# Substitutions in a nanobody designed against RelE

The starting design is a 123-residue nanobody that lies across strands and neighbouring helices of the mRNA interferase RelE from Pseudomonadota, touching it with all three CDRs.

Target sequence: MIYSIEFDERALKEWKKLDSSIRDQFKNKLKKLQKNPHVESARLHGELSSCYKIKLRSSGYRLVYQVIHSEIVIFVIAIGKREASTAYTAANTRLVK

Starting nanobody: EVQLLESGGGEVQPGGSLRLSCAASGFEVRDYSMSWYRQAPGKQREWVSVILIFGDTFYAESVKGRFTISRDNAKNTLYLQMSSLRAEDTAVYYCVRESLGYRGGIPDRVLYWGQGTLVTVKP

In silico complex, binder last:
């Protein structure tokens, strides 16, 4: 079973602003997740408990995704640098709306 | 405004070929998964093919090996190359943008459909 990858419109804008090297790193990690996106150690908590994170340690970027099982989709909700919890704050806002 | 306009349908003999085109506006085709669906007379719509954001392609078993989905990002156009056509391929073919969003905090699929283009394969 291969999950498709889809972007929230706001996350798509963030994706397009990334340097190509950062985008490639996230792409590679997302492609690996397509067969099994449930990575328990990456699961977030609280209102984001249906979501997971991908960390790029060297660049400090974070990507938040939700697994939508009924649609077999990895839904990318937010991308941002770790500083000021930008990606997590954005993801929380977007899920509620 | 998202718009999808299919073209390239017509009549063909069994074994023939057609190339369908879908001109997109209001978004870039490279940014979304894009699909073809079809609806034969008296039947429900069925999925035919998809091209994912990162370029992977998938096909319904009934068309595998005969149809090829592709896109031209510079022309903002999705294509379906159909070959070895059979009578059962007769249908209206639809171009679809696959999207998801949230409605009241719940993930909801938002699909944008073209008007369709008729393909008739003579018996």
């Amino acid at each position: 079973m291969i999950y498709s990858i889809e972007f929230d419109e706001r996350a798509l804008k963030e994706w397009k602003k990334l340097d190509s090297s950062i985008r490639d790193q996230f792409k590679n990690k997302l492609k690996k997740l397509q067969k099994n996106p449930h990575v328990e150690s990456a699961r977030l908590h609280g209102e984001l408990s249906s979501c997971y994170k991908i960390k790029l340690r060297s660049s400090g970027y974070r990507l938040v995704y939700q697994v939508i099982h009924s649609e077999i989709v990895i839904f990318v909700i937010a991308i941002g640098k770790r500083e000021a919890s930008t990606a997590y704050t954005a993801a929380n806002t977007r899920l509620v709306k | 405004e998202v718009q999808l306009l299919e073209s390239g349908g017509g009549e063909v003999q069994p074994g023939g070929s057609l190339r369908l085109s879908c001109a997109a506006s209001g978004f870039e085709v490279r940014d979304y998964s894009m699909s073809w669906y079809r609806q034969a007379p008296g039947k429900q719509r069925e999925w035919v093919s998809v091209i994912l954001i990162f370029g992977d392609t998938f096909y319904a078993e009934s068309v595998k090996g005969r149809f090829t989905i592709s896109r031209d990002n510079a022309k903002n156009t999705l294509y379906l190359q159909m070959s070895s056509l059979r009578a059962e391929d007769t249908a209206v073919y639809y171009c679809v943008r696959e999207s998801l969003g949230y409605r009241g905090g719940i993930p909801d699929r938002v699909l944008y459909w073209g008007q369709g283009t008729l393909v008739t394969v003579k018996p």

Numbering runs sequentially along each chain, with no antibody scheme. In CDR1, E28 and D31 form salt bridges with target K16, while D31 and Y32 rest against target L12. In CDR2, F54 sits among target I5, W15, K27 and L30. CDR3 covers a hydrophobic strand surface formed by target I68, V73 and F75, and its R109 pairs with target E6 and E71. All structures and binding outcomes here are computed predictions, untested by experiment.

## Y102L

Y102 in CDR3 hydrogen-bonds to target Q66 and lies against that residue, F75 and L95. Replacing it with leucine is predicted to strengthen binding, and this variant becomes the working design.

L102 keeps the contacts with target F75 and L95 and gives up Q66. Elsewhere, binder D56 loses its salt bridge to target K31, and binder E98 is no longer close to the like-charged target E6. A compact aliphatic side chain may suit this hydrophobic patch better, though relief of that repulsion could also contribute.

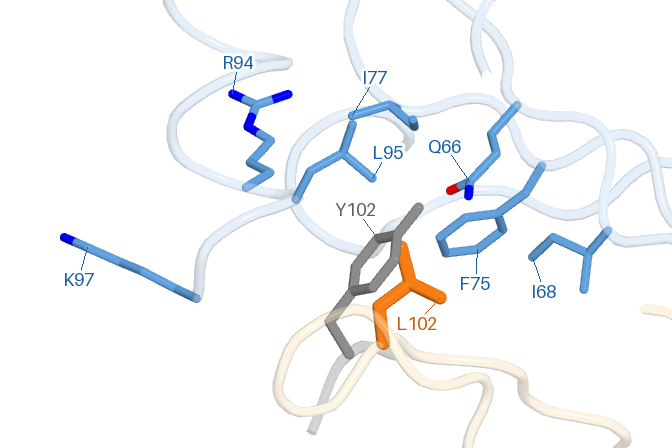
Y102L near target Q66, F75 and L95, with the old side chain gray, the new one orange and target residues blue. Here and below, any dashes link polar atoms that lie close in one sampled model; the text counts only contacts that most of the models share.

## L100Q

Binder L100 contacts target E6, V73 and F75, and its backbone hydrogen-bonds to E6. With glutamine here, the predicted hold on RelE is neither tighter nor looser, so leucine stays.

Q100 still meets target E6 and F75, trades V73 for I68 and loses the backbone bond. Binder S33 gains a hydrogen bond to target E6, while binder R30 comes near the similarly charged target K16. These gains and losses plausibly cancel.

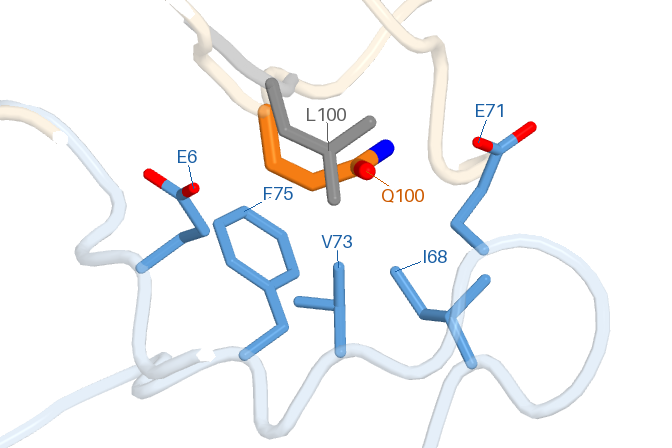
L100Q with target E6, I68, V73 and F75.

## G104D

G104 in CDR3 only grazes L95, V96 and K97 at the target's C-terminus. The aspartate variant is predicted to be on par with the working design and is not carried forward.

D104 brushes target K97 without forming a salt bridge. There seems to be room for an acid at this edge, but little for it to grip.

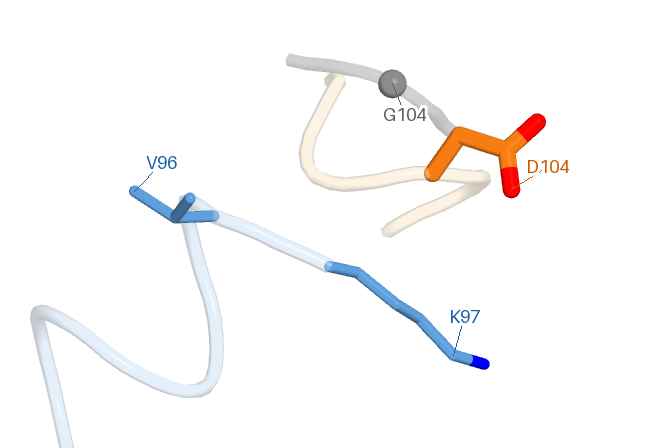
G104D beside target V96 and K97.

## D108E

D108 in CDR3 makes no lasting contact with RelE. Lengthening it to glutamate strengthens predicted binding, and D108E joins Y102L in the working design.

E108 has no steady partner on the target either, so its own contacts do not explain the gain. Its neighbour P107 now reaches target F75, which suggests an indirect effect on how the loop settles.

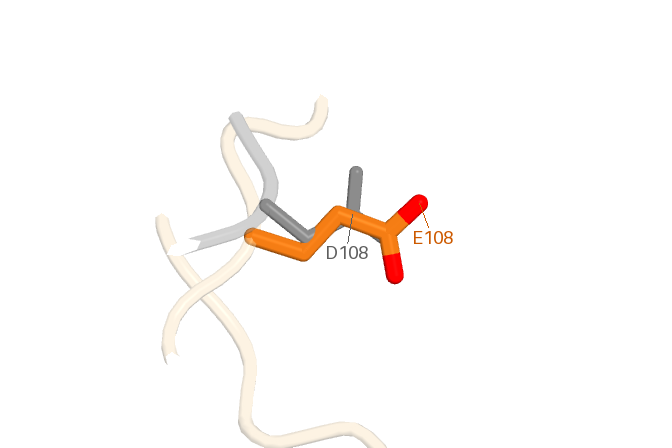
D108E, with no target residue close enough to be drawn.

## F58Q

F58 in CDR2 makes only glancing contact with target I2. Changing it to glutamine leaves the modelled hold neither tighter nor looser, and phenylalanine is retained.

Q58 has no persistent contact with the target. The ring apparently contributes too little in this design for a polar replacement to matter.

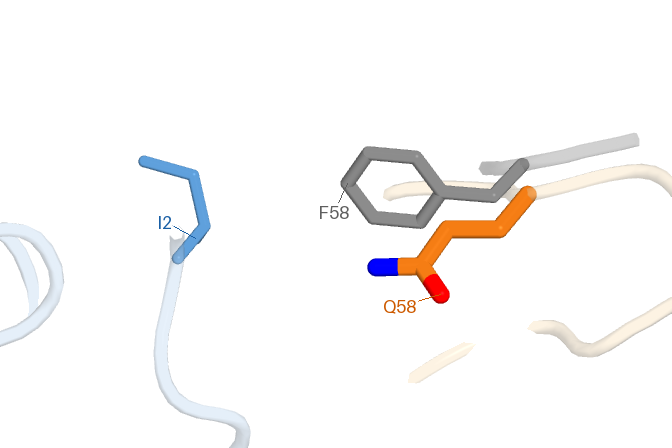
F58Q next to target I2.

## F58L

The same binder F58, just within reach of target I2, now becomes leucine. This variant is expected to bind about as well as the working design, which stays as it is.

L58 also finds no steady contact. With polar and aliphatic replacements behaving alike, the position looks peripheral.

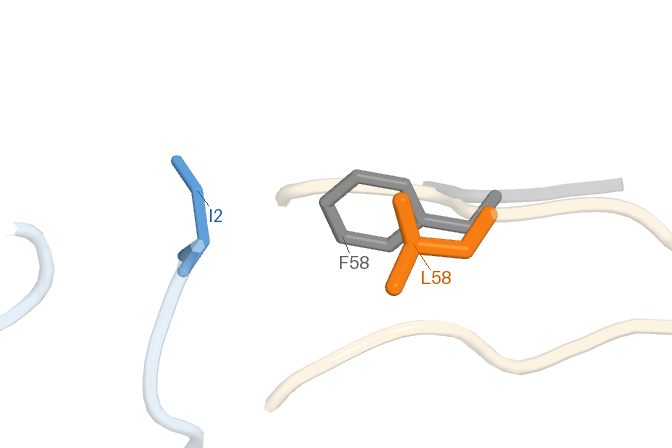
F58L next to target I2.

## S33P

S33 in CDR1 lightly touches target I5. Proline at this position is predicted to strengthen binding, making the working design Y102L+D108E+S33P.

P33 rests against target E6, and two interactions appear at target E9: a hydrogen bond from binder Y32 and a salt bridge from binder R97. Proline restricts the backbone, so it may hold CDR1 in a shape that positions nearby side chains well, besides adding a contact of its own.

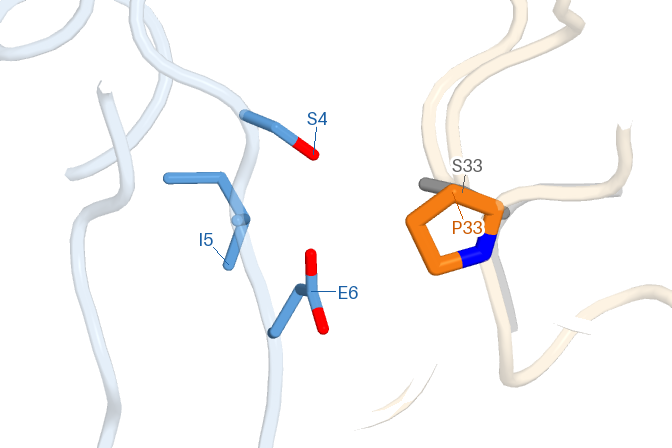
S33P along target S4, I5 and E6.

## Y32K

Binder Y32 now hydrogen-bonds to target E9 and leans on L12 in the same helix. With lysine in its place, the predicted hold is much looser, and tyrosine stays.

K32 makes a salt bridge with target E9 but loses L12. CDR2 also changes its footing: I53, F54 and F58 lose contact with target I5, K31 and I2 respectively, although F54 gains target F7. The charge pair seems a poor exchange for a ring that provides both packing and a hydrogen bond.

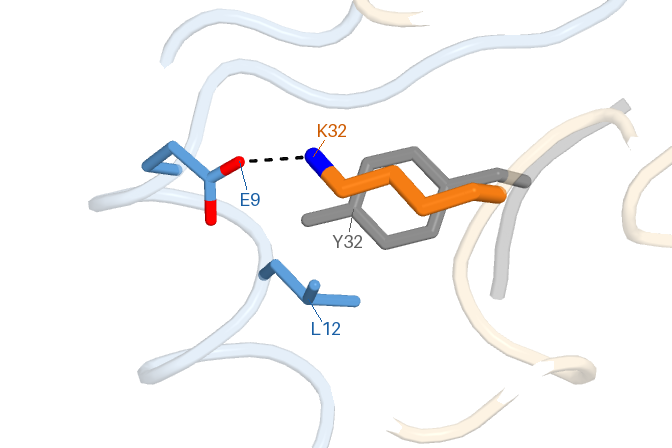
Y32K with target E9 and L12.

## G105L

G105 in CDR3 skims target R94, L95 and K97. The leucine variant is predicted to bind far more weakly than the working design and is set aside.

The complex cannot be modelled with confidence, so there are no new contacts to interpret. The loop may need a backbone conformation that favors glycine, or it may lack room for a side chain.

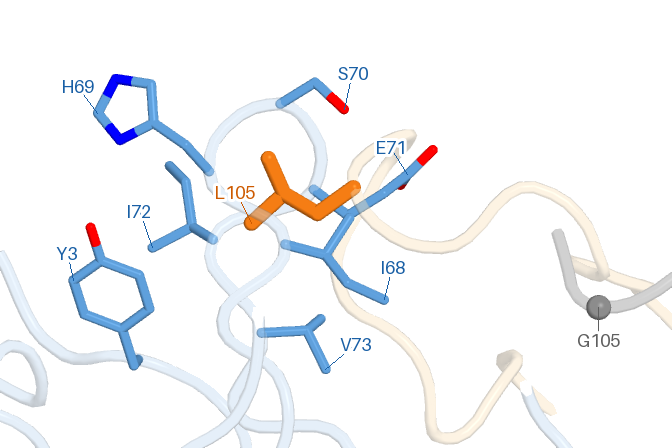
G105L laid onto the working design's pose, with target residues including I68, E71 and V73.

## Y32M

Methionine replaces binder Y32, the residue that spans target E9 and L12. The substitution greatly weakens predicted binding and is not kept.

M32 holds on to neither partner. The salt bridge from binder R97 to target E9 disappears, as do the contacts of binder I53 and F58 with target I5 and I2. Taken with lysine, this suggests that a flexible chain, charged or hydrophobic, cannot stand in for tyrosine's rigid ring and hydroxyl.

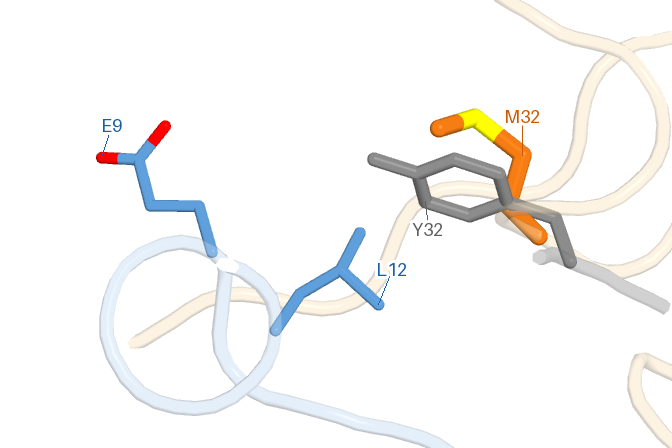
Y32M with target E9 and L12.

## S99K

S99 in CDR3 has only marginal contact with target E6. A lysine here loosens the predicted hold on RelE, so serine remains.

K99 lies against target E9 and forms a salt bridge with it, but binder R97 loses its own bridge to that residue. Binder I53 shifts from target I5 to E6, binder F58 leaves target I2, and binder L100 gains target E71. The lysine probably just displaces an existing partner while disturbing the surrounding fit.

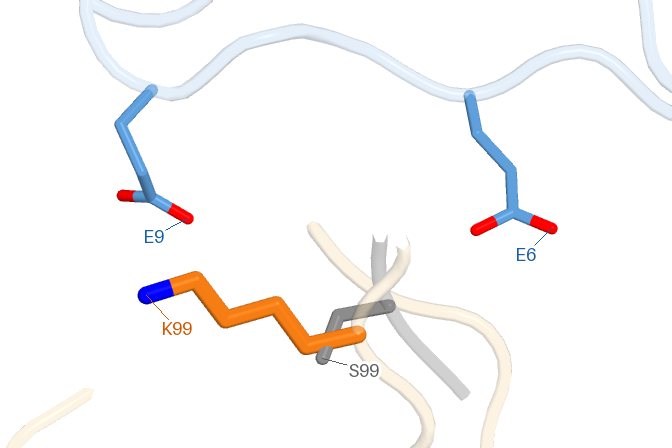
S99K with target E6 and E9.

## G105E

Binder G105, at the fringe of target R94, L95 and K97, is changed to glutamate. Computed binding is far weaker than for the working design, which keeps its glycine.

Again no reliable pose emerges, despite the basic target residues that might have welcomed an acid. Since leucine and glutamate both do badly, size or backbone geometry is a likelier cause than charge.

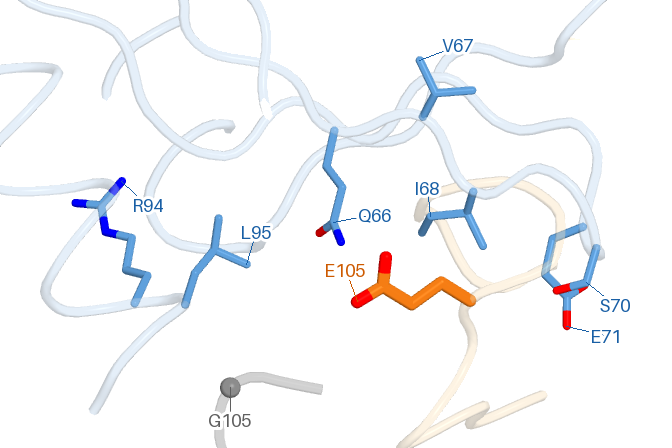
G105E laid onto the working design's pose, with target residues including Q66, I68, R94 and L95.

## G104R

Arginine replaces binder G104, which in the working design just brushes target L95 and K97. This is predicted to weaken binding sharply, and the variant is dropped.

R104 finds no stable partner, and the nanobody shifts on RelE. In CDR1, E28 loses its salt bridge to target K16, D31 its contact with target L12, and Y32 its hydrogen bond to target E9. Binder I53 and L100 now meet target L12, with L100 also touching target E9. Because aspartate was tolerated, arginine's length or its positive charge near target K97 may be responsible.

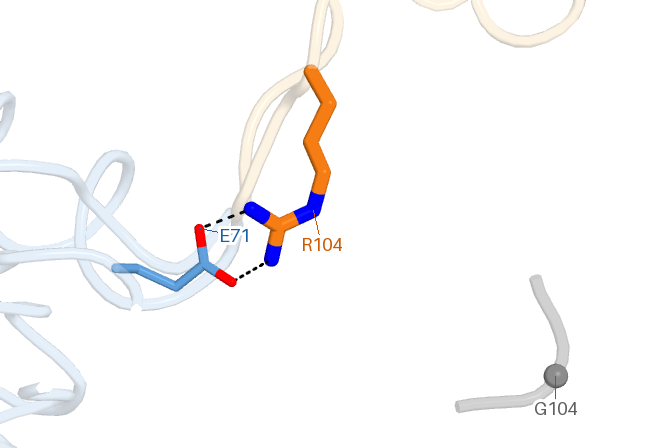
G104R with target E71, the earlier binder laid onto the new pose.

## P33G

Binder P33, which sits against target E6, becomes glycine. The modelled hold is much looser, so proline is kept.

G33 makes no sustained contact with the target. Proline is now favored over both serine and glycine, consistent with a benefit from its ring contact, its stiff backbone or both.

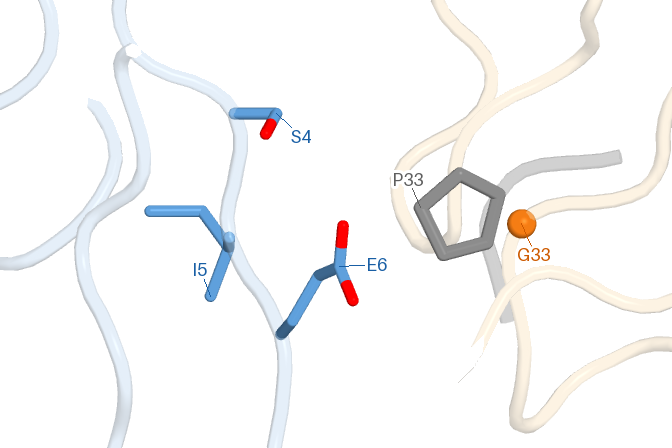
P33G along target S4, I5 and E6.

## P107H

P107 in CDR3 lies on target I68 and F75. With histidine there, the nanobody is predicted to be on par with the working design, and proline stays.

H107 preserves both contacts and adds a hydrogen bond to target Q66. Binder G105 gains a backbone-to-backbone hydrogen bond with target L95, and binder L100 reaches target E71. The extra contacts bring no clear benefit, perhaps because the new hydrogen bonds only replace ones made with water.

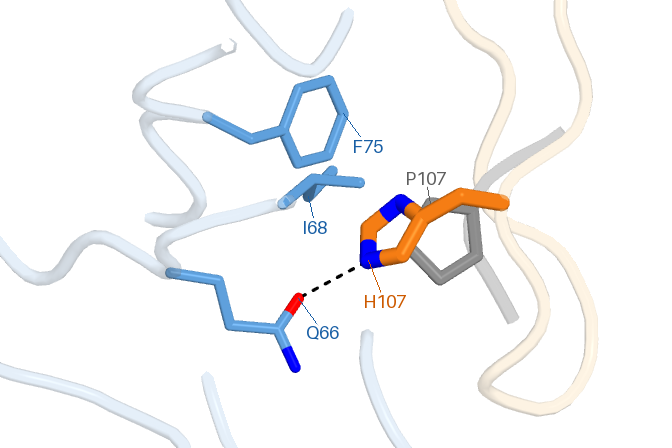
P107H with target Q66, I68 and F75.

## P107Y

Tyrosine takes the place of binder P107 over target I68 and F75. Predicted binding is essentially unchanged, and the substitution is not adopted.

Y107 covers the same two residues and both contacts and hydrogen-bonds to target Q66. Binder L100 trades packing against target E6 for E71, and binder L102 loses target R94. The site appears to accept quite different rings as long as target I68 and F75 stay covered.

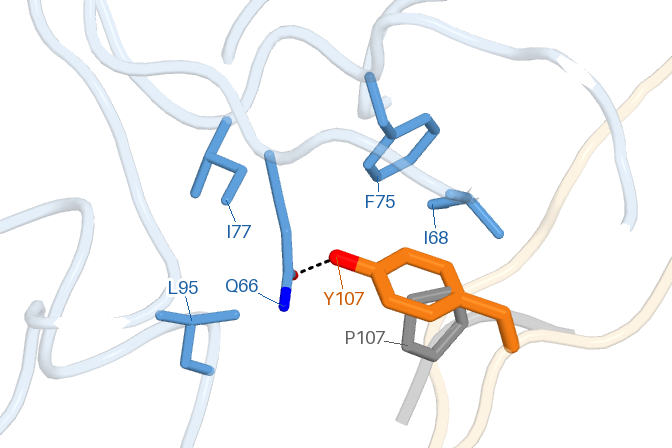
P107Y with target Q66, I68, F75, I77 and L95.

## G104D in the Y102L+D108E+S33P background

Binder G104, lightly touching target L95 and K97, is again changed to aspartate, now with E108 and P33 present. The predicted hold is neither tighter nor looser, and glycine remains.

D104 makes the same faint contacts as glycine. In both backgrounds, then, the acid seems to be accommodated without forming a useful interaction.

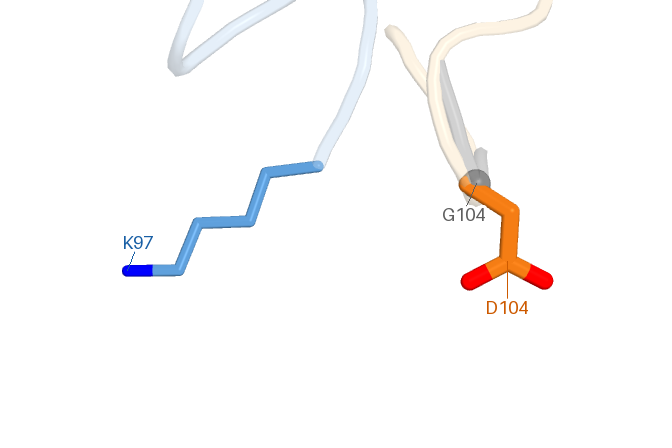
G104D beside target K97.

## Y102L+D108E+S33P and what RelE wants from a binder

The best design of the series is Y102L+D108E+S33P. Its interface is modelled with confidence, and its predicted binding is far better than that of the start.

Final sequence: EVQLLESGGGEVQPGGSLRLSCAASGFEVRDYPMSWYRQAPGKQREWVSVILIFGDTFYAESVKGRFTISRDNAKNTLYLQMSSLRAEDTAVYYCVRESLGLRGGIPERVLYWGQGTLVTVKP

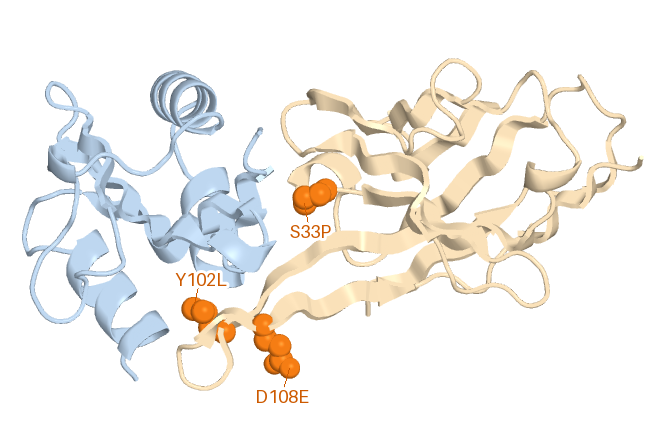
The whole final complex, with RelE pale blue, the nanobody pale orange and the side chains of P33, L102 and E108 as orange spheres.

The predictions favor a binder that combines hydrophobic coverage with well-placed charges. Along the target helix bearing E9, L12 and K16, that means binder acids at 28 and 31, tyrosine at 32 and arginine at 97, with proline at 33 against the adjacent strand. Binder L52, I53 and F54 cover the target's first strand, F54 also reaching the helices, and binder R109 pairs with target E6 and E71. Of these positions only 32 and 33 were varied, so the case for the others rests on modelled contacts alone.

Around target F75, the predictions favor leucine over tyrosine at binder position 102, and accept leucine or glutamine at 100 and proline, histidine or tyrosine at 107. Glutamate is preferred to aspartate at 108 despite having no steady target contact, while 58 appears tolerant.

The changes to avoid in the binder are flexible replacements for Y32 or P33, lysine at 99, arginine at 104, and bulky or charged side chains in place of G105. An added salt bridge or hydrogen bond does not by itself improve predicted binding to this surface, particularly when existing contacts are lost in making it.